# Minibinder variants against Cenarchaeum symbiosum transcription factor E

The target was the HTH TFE/IIEalpha-type domain of transcription factor E from Cenarchaeum symbiosum.

Target sequence: YEDPFIRIAVMIGGDEYLKVARSLLKAEDATDEEIASSTGLRINMVRKVLYDLFGKSLISGVRVKDERKGWFVYRWRSRREEVE

Starting binder sequence: HRLTEGEVARLAREALAIVRKYAPLGDPDAIQRDVVMLLGPLSDENIAAVLAEALRRAGPEDAGTVFGLAEWMIDDPAVRREFERVGLPILLSR

This is the structural model for those sequences.
């Protein structure tokens, strides 16, 4: 894996992390639903990967919808500039 | 793999503890994050079982949040519909 972001994702969690990381690089940014659709992974596995990468400062998220009674939807993106 | 009754009860208590910690603070992001880290690897059927048990244990201040969390996490429409069928009477009784 030549891309440092991809290499780090694979080192953290293997194939599921690889698929999510590739999807983020290809799409520039994406929601969890878009990533699940493109990777074929279960939505909650995608979410777990995203939150794990977010906690490691490898990705960032921008709030796209603010549902007043509900849950936030984020557009996730890689922090390639932070990955050496 | 189907969770045992003991595993369901333990995970239900942990999920409810997350809700009780962050819901009064108005922090749905922390709820989403922590519950996904707890339950995300599970099948929809197991998630539904855990959150149905959490809903049965919930008080009036928690039940709506637990129900909405389950609707957000359960992806399979048949599983979500069955959760709603079981859970809606519980929610309305609170």
């Amino acid at each position: 894996y030549e891309d440092p972001f991809i290499r780090i994702a694979v080192m953290i969690g293997g194939d599921e992390y690889l698929k999510v990381a590739r999807s983020l690089l290809k799409a520039e940014d994406a929601t969890d639903e878009e990533i699940a659709s493109s990777t074929g992974l279960r939505i909650n596995m995608v979410r777990k990967v995203l939150y794990d990468l977010f906690g490691k400062s490898l990705i960032s998220g921008v709030r796209v919808k603010d549902e007043r009674k509900g849950w936030f939807v984020y557009r996730w993106r890689s922090r390639r500039e932070e990955v050496e | 793999h189907r969770l045992t009754e003991g595993e369901v009860a333990r995970l239900a208590r942990e999920a409810l503890a997350i809700v009780r910690k962050y819901a009064p603070l108005g922090d749905p992001d922390a709820i989403q994050r922590d519950v996904v880290m707890l339950l995300g690897p599970l099948s929809d059927e197991n998630i539904a079982a855990v959150l149905a048990e959490a809903l049965r244990r919930a008080g009036p201040e928690d039940a709506g949040t637990v129900f909405g969390l389950a609707e957000w996490m359960i992806d399979d429409p048949a599983v979500r519909r069955e959760f709603e069928r079981v859970g809606l009477p519980i929610l309305l009784s609170r």

All structures and outcomes reported here came from computational prediction, not from measurement.

## P to K at position 28

Swapping P to K at position 28 gave a better predicted binder than the starting design and became the current lead. Both residues, in binder helix 2, lay against target W71 and F72, so the contacts did not explain the gain.

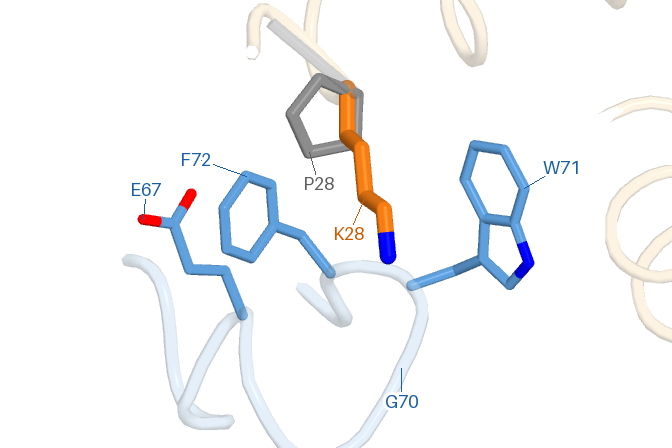
P to K at position 28, with the old side chain gray, the new one orange and target E67, G70, W71 and F72 blue. These views use one predicted model apiece and draw its polar contacts as dashes; only those that persist from model to model count as bonds in the text.

## Q to V at position 32

Q to V at position 32 made no appreciable difference and was not kept. In helix 2, the glutamine had touched target W71 and F72 and hydrogen-bonded to the F72 backbone. Valine, whose side chain cannot form that bond, rested against target Y51 and W71. Binder D29 also lost its salt bridge to target R63, but new packing elsewhere may have compensated.

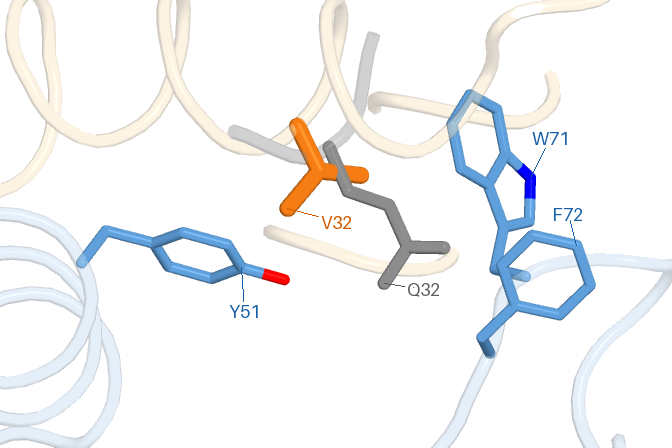
Q to V at position 32, beside target Y51, W71 and F72.

## K to L at position 28, P to D at 41, T to L at 65

The candidate combining K to L at position 28, P to D at position 41 and T to L at position 65 was about level with the current lead, which stayed. Each leucine kept its predecessor's aromatic partners. In the loop after helix 2, binder D41 added a salt bridge to target K48, while binder I31 and G68 lost their contacts with target W71.

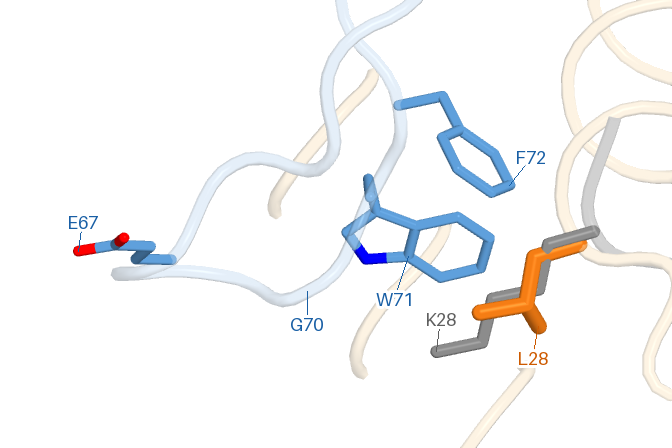
K to L at position 28, near target E67, G70, W71 and F72.

## D to V at position 29, L to A at 69, D to I at 75

A far poorer predicted binder resulted from D to V at position 29, L to A at position 69 and D to I at position 75, and it was discarded. Previously, binder D29 had bonded to target R63 and Y74, binder L69 had touched target W71, and binder D75 had touched target I43. The new complex could not be modelled reliably. Losing two carboxylates and shortening a nonpolar side chain could each have contributed.

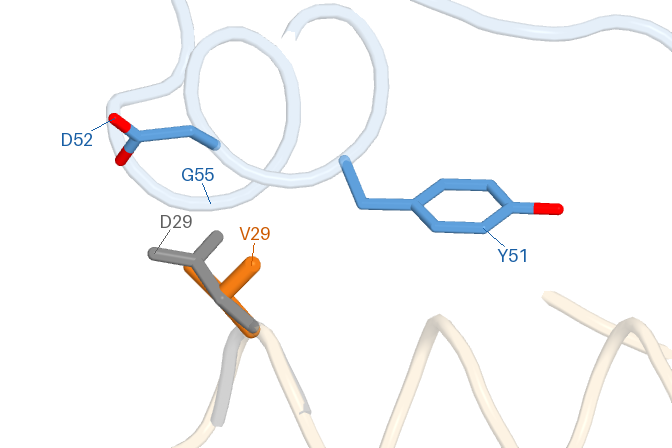
D to V at position 29, with the old binder laid onto the new pose near target Y51, D52 and G55.

## R to M at position 33, L to Y at 42, W to Y at 72

R to M at position 33, L to Y at position 42 and W to Y at position 72 together left the prediction about unchanged, and none was retained. Methionine extended the arginine's contact with target Y51 to F54 and Y74, and binder position 42 kept its backbone bond to target R42. Binder Y72 added hydrogen bonds to target R47 and Y51. However, binder K28 and T65 came away from target W71, possibly offsetting these additions.

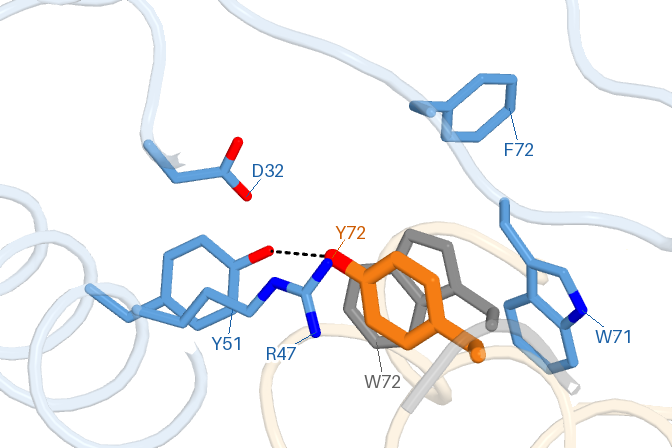
W to Y at position 72, among target D32, R47, Y51, W71 and F72.

## H to P at position 1, A to G at 70, W to Y at 72

With H to P at position 1, A to G at position 70 and W to Y at position 72, the candidate was a slightly better predicted binder and became the current lead. Binder positions 1 and 70 had no consistent target contact before or after. In helix 4, tyrosine preserved the tryptophan's packing against target R47 and W71 and added a hydrogen bond to R47. Its hydroxyl may have helped, but the swap was not isolated and had brought no net gain in the preceding combination.

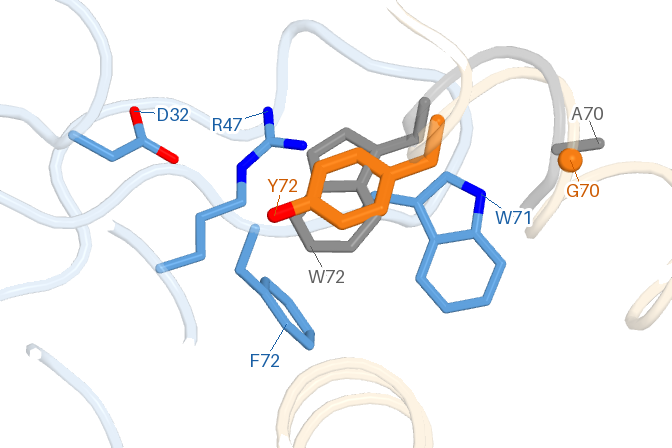
W to Y at position 72 and A to G at position 70, with target D32, R47, W71 and F72.

## P to W at position 41

P to W at position 41 produced a poorer predicted binder, so proline stayed. Tryptophan kept the backbone bond to target R42 and the contact with K48, and also lay against M45. Elsewhere, hydrogen bonds shifted and binder D29 lost its salt bridge to target R63. Fitting a bulky ring into this loop may have disturbed the wider interface.

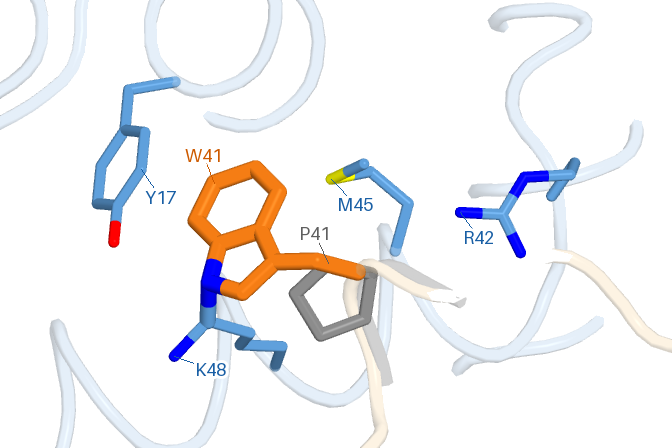
P to W at position 41, beside target Y17, R42, M45 and K48.

## T to V at position 65

The prediction hardly moved with T to V at position 65, and the current lead stood. These similarly sized residues in helix 4 both only grazed target W71, which may be why replacing a hydroxyl with a methyl mattered little.

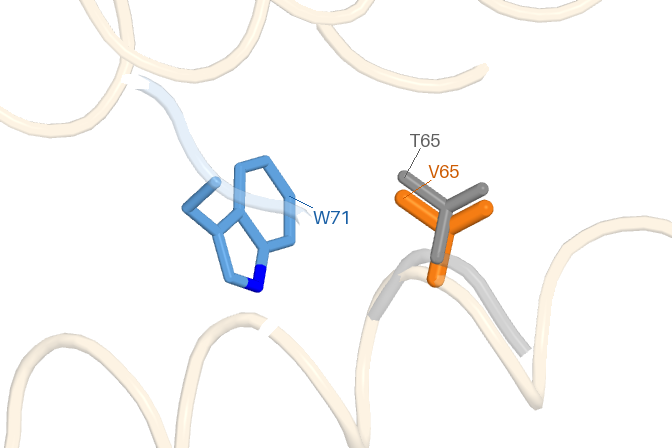
T to V at position 65, near target W71.

## K to G at position 28, D to E at 29, Y to P at 72

Combining K to G at position 28, D to E at position 29 and Y to P at position 72 gave a comparable predicted binder that was not adopted. Glycine gave up the lysine's packing against target G70 and W71. Glutamate kept the aspartate's interactions and added packing against target R63. Proline retained the backbone bond to target R47 and contact with W71, but lost the tyrosine's side-chain contacts with R47. Gains and losses may have cancelled.

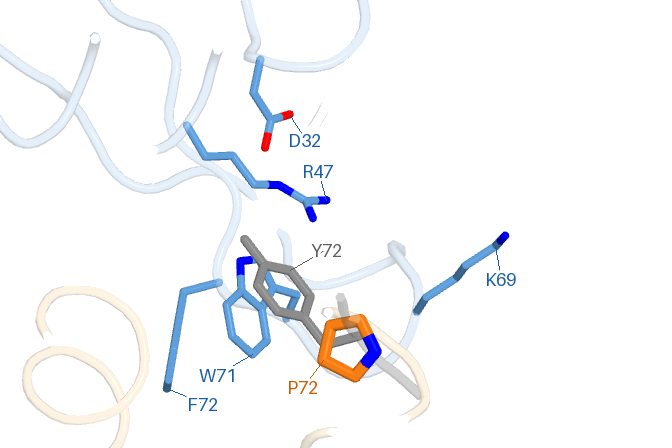
Y to P at position 72, among target D32, R47, K69, W71 and F72.

## L to M at position 69, M to N at 73, D to F at 75

The candidate carrying L to M at position 69, M to N at position 73 and D to F at position 75 was a far poorer predicted binder and was dropped. The original residues, in helix 4 and the following loop, had contacted target W71, N44 and I43, respectively. No dependable placement of the binder emerged, leaving the cause unresolved. The earlier candidate that fared this badly had also altered positions 69 and 75.

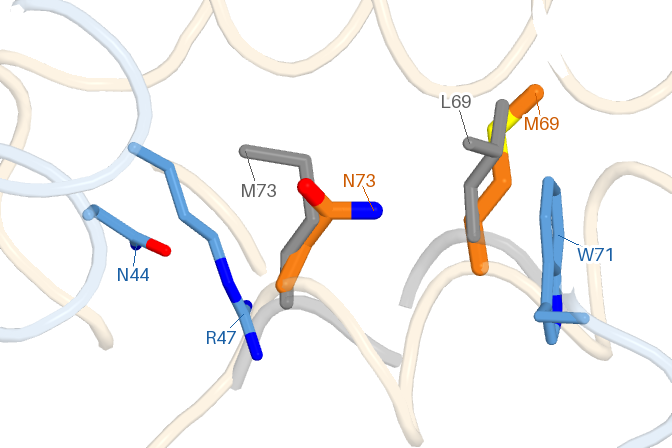
M to N at position 73 and L to M at position 69, with target N44, R47 and W71.

## M to Q at position 37

On its own, M to Q at position 37 made a far poorer predicted binder and was rejected. From helix 2, methionine had lain across target K48, Y51 and D52, whereas glutamine offered only a hydrogen bond to K48. The salt bridge to target R63 also disappeared, as did binder I47's contact with target N44. This suggested that the site suited a flexible nonpolar chain better than an amide, which is costly to strip of water.

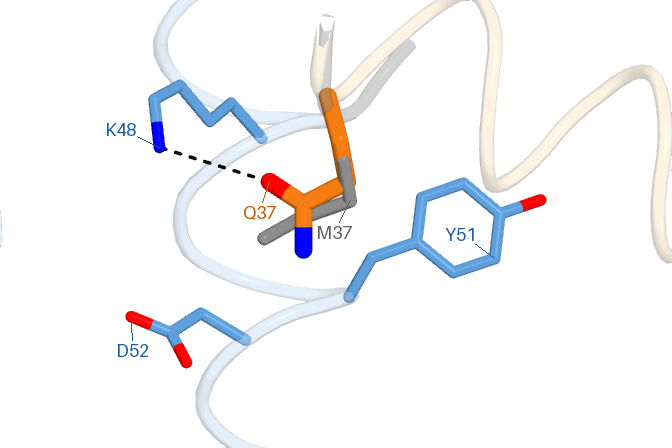
M to Q at position 37, facing target K48, Y51 and D52.

## K to G at position 28, D to E at 34, G to A at 40

No clear change followed K to G at position 28, D to E at position 34 and G to A at position 40, so the current lead remained. Binder G28 only brushed target F72, and neither acid at position 34 engaged the target consistently. Alanine exchanged the glycine's backbone bond with target M45 for one with R42, and touched N44 and K48. That packing may have offset binder M37's lost contacts with target Y51 and D52.

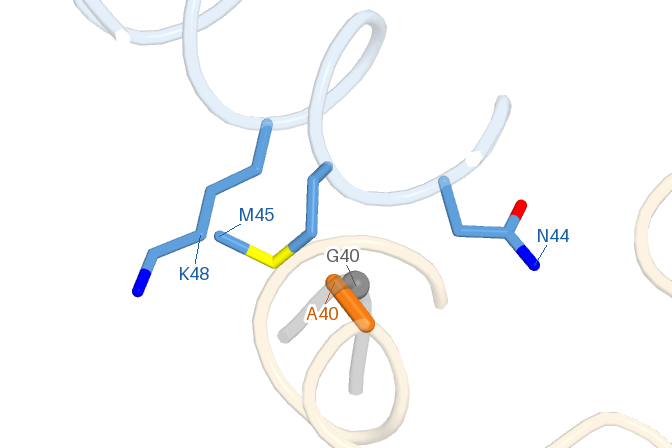
G to A at position 40, beside target N44, M45 and K48.

## P to D at position 41

Tried alone, P to D at position 41 yielded a poorer predicted binder and was not kept. Aspartate again formed a salt bridge with target K48 but, unlike in the earlier neutral combination, lost the backbone bond to target R42. Binder R80 also approached the like-charged target R68. Proline's constrained backbone may have served this loop better than an added charge pair.

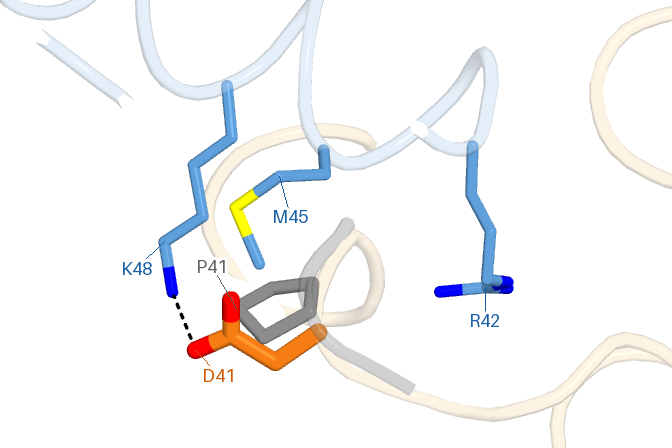
P to D at position 41, near target R42, M45 and K48.

## D to E at position 29

A better predicted binder came from D to E at position 29 alone, and it became the current lead. Both acids formed a salt bridge with target R63, touched F72 and hydrogen-bonded to Y74. With the partners unchanged, one possible explanation was that glutamate's extra methylene allowed a more favorable geometry. The accompanying swaps may have masked this benefit earlier.

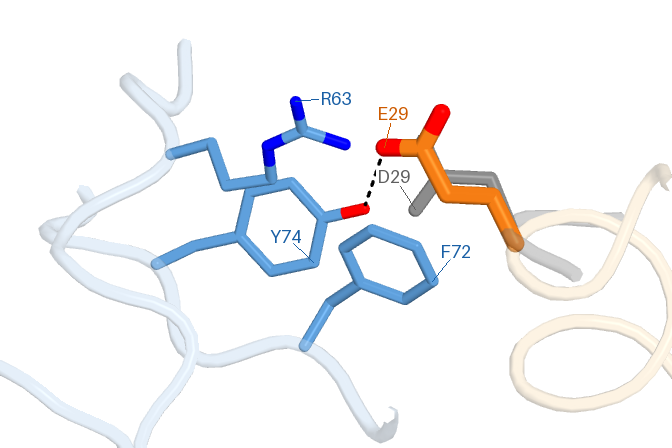
D to E at position 29, facing target R63, F72 and Y74.

## I to M at position 31

I to M at position 31 gave a slightly poorer predicted binder, and isoleucine was retained. Both residues reached target W71 from helix 2. With methionine, binder G68 lost its backbone bond to that tryptophan, while binder Y72 gained one to target R68. The stiffer, branched isoleucine may have held the ring a little better.

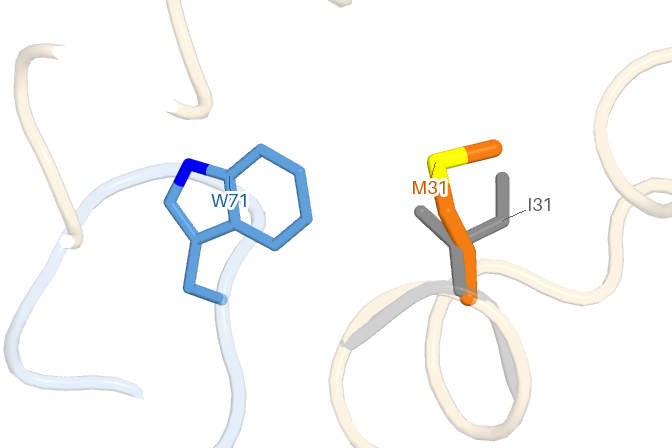
I to M at position 31, beside target W71.

## The final design

The best design overall was a far better predicted binder than the start, with a confidently modelled interface. It carried H to P at position 1, P to K at position 28, D to E at position 29, A to G at position 70 and W to Y at position 72.

Final binder sequence: PRLTEGEVARLAREALAIVRKYAPLGDKEAIQRDVVMLLGPLSDENIAAVLAEALRRAGPEDAGTVFGLGEYMIDDPAVRREFERVGLPILLSR

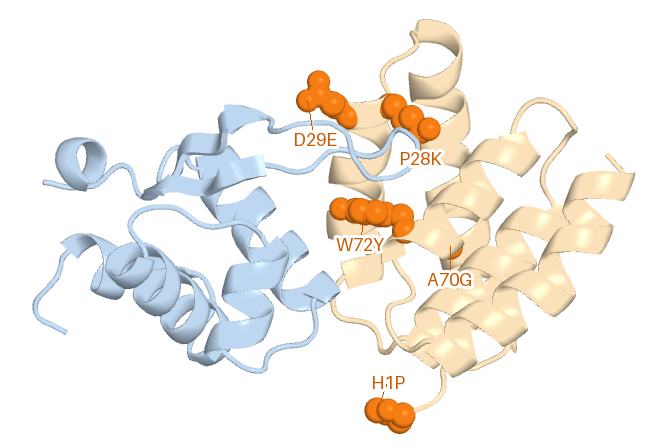
The final complex, with the target pale blue, the binder pale orange and side chains that differ from the start as orange spheres.

## What the target wanted from a binder

The predictions favored an interface carried by binder helices 2 and 4 and their adjoining loops. Single swaps supported glutamate at position 29 facing target R63 and Y74, nonpolar methionine at 37 against target K48, Y51 and D52, and proline at 41. Lysine outperformed proline at 28, although leucine and glycine were tolerated in combinations.

In the final model, binder K28, I31, Q32, L69 and Y72 surrounded target W71, while binder V36 and Y72 met target R47. The evidence for tyrosine at 72 came only from a combined change.

The predictions disfavored glutamine at binder position 37, tryptophan or aspartate alone at 41 and, mildly, methionine at 31. They also argued for caution in replacing binder L69 and D75 together, although neither was tested separately. An extra salt bridge or a larger side chain did not reliably improve predicted binding.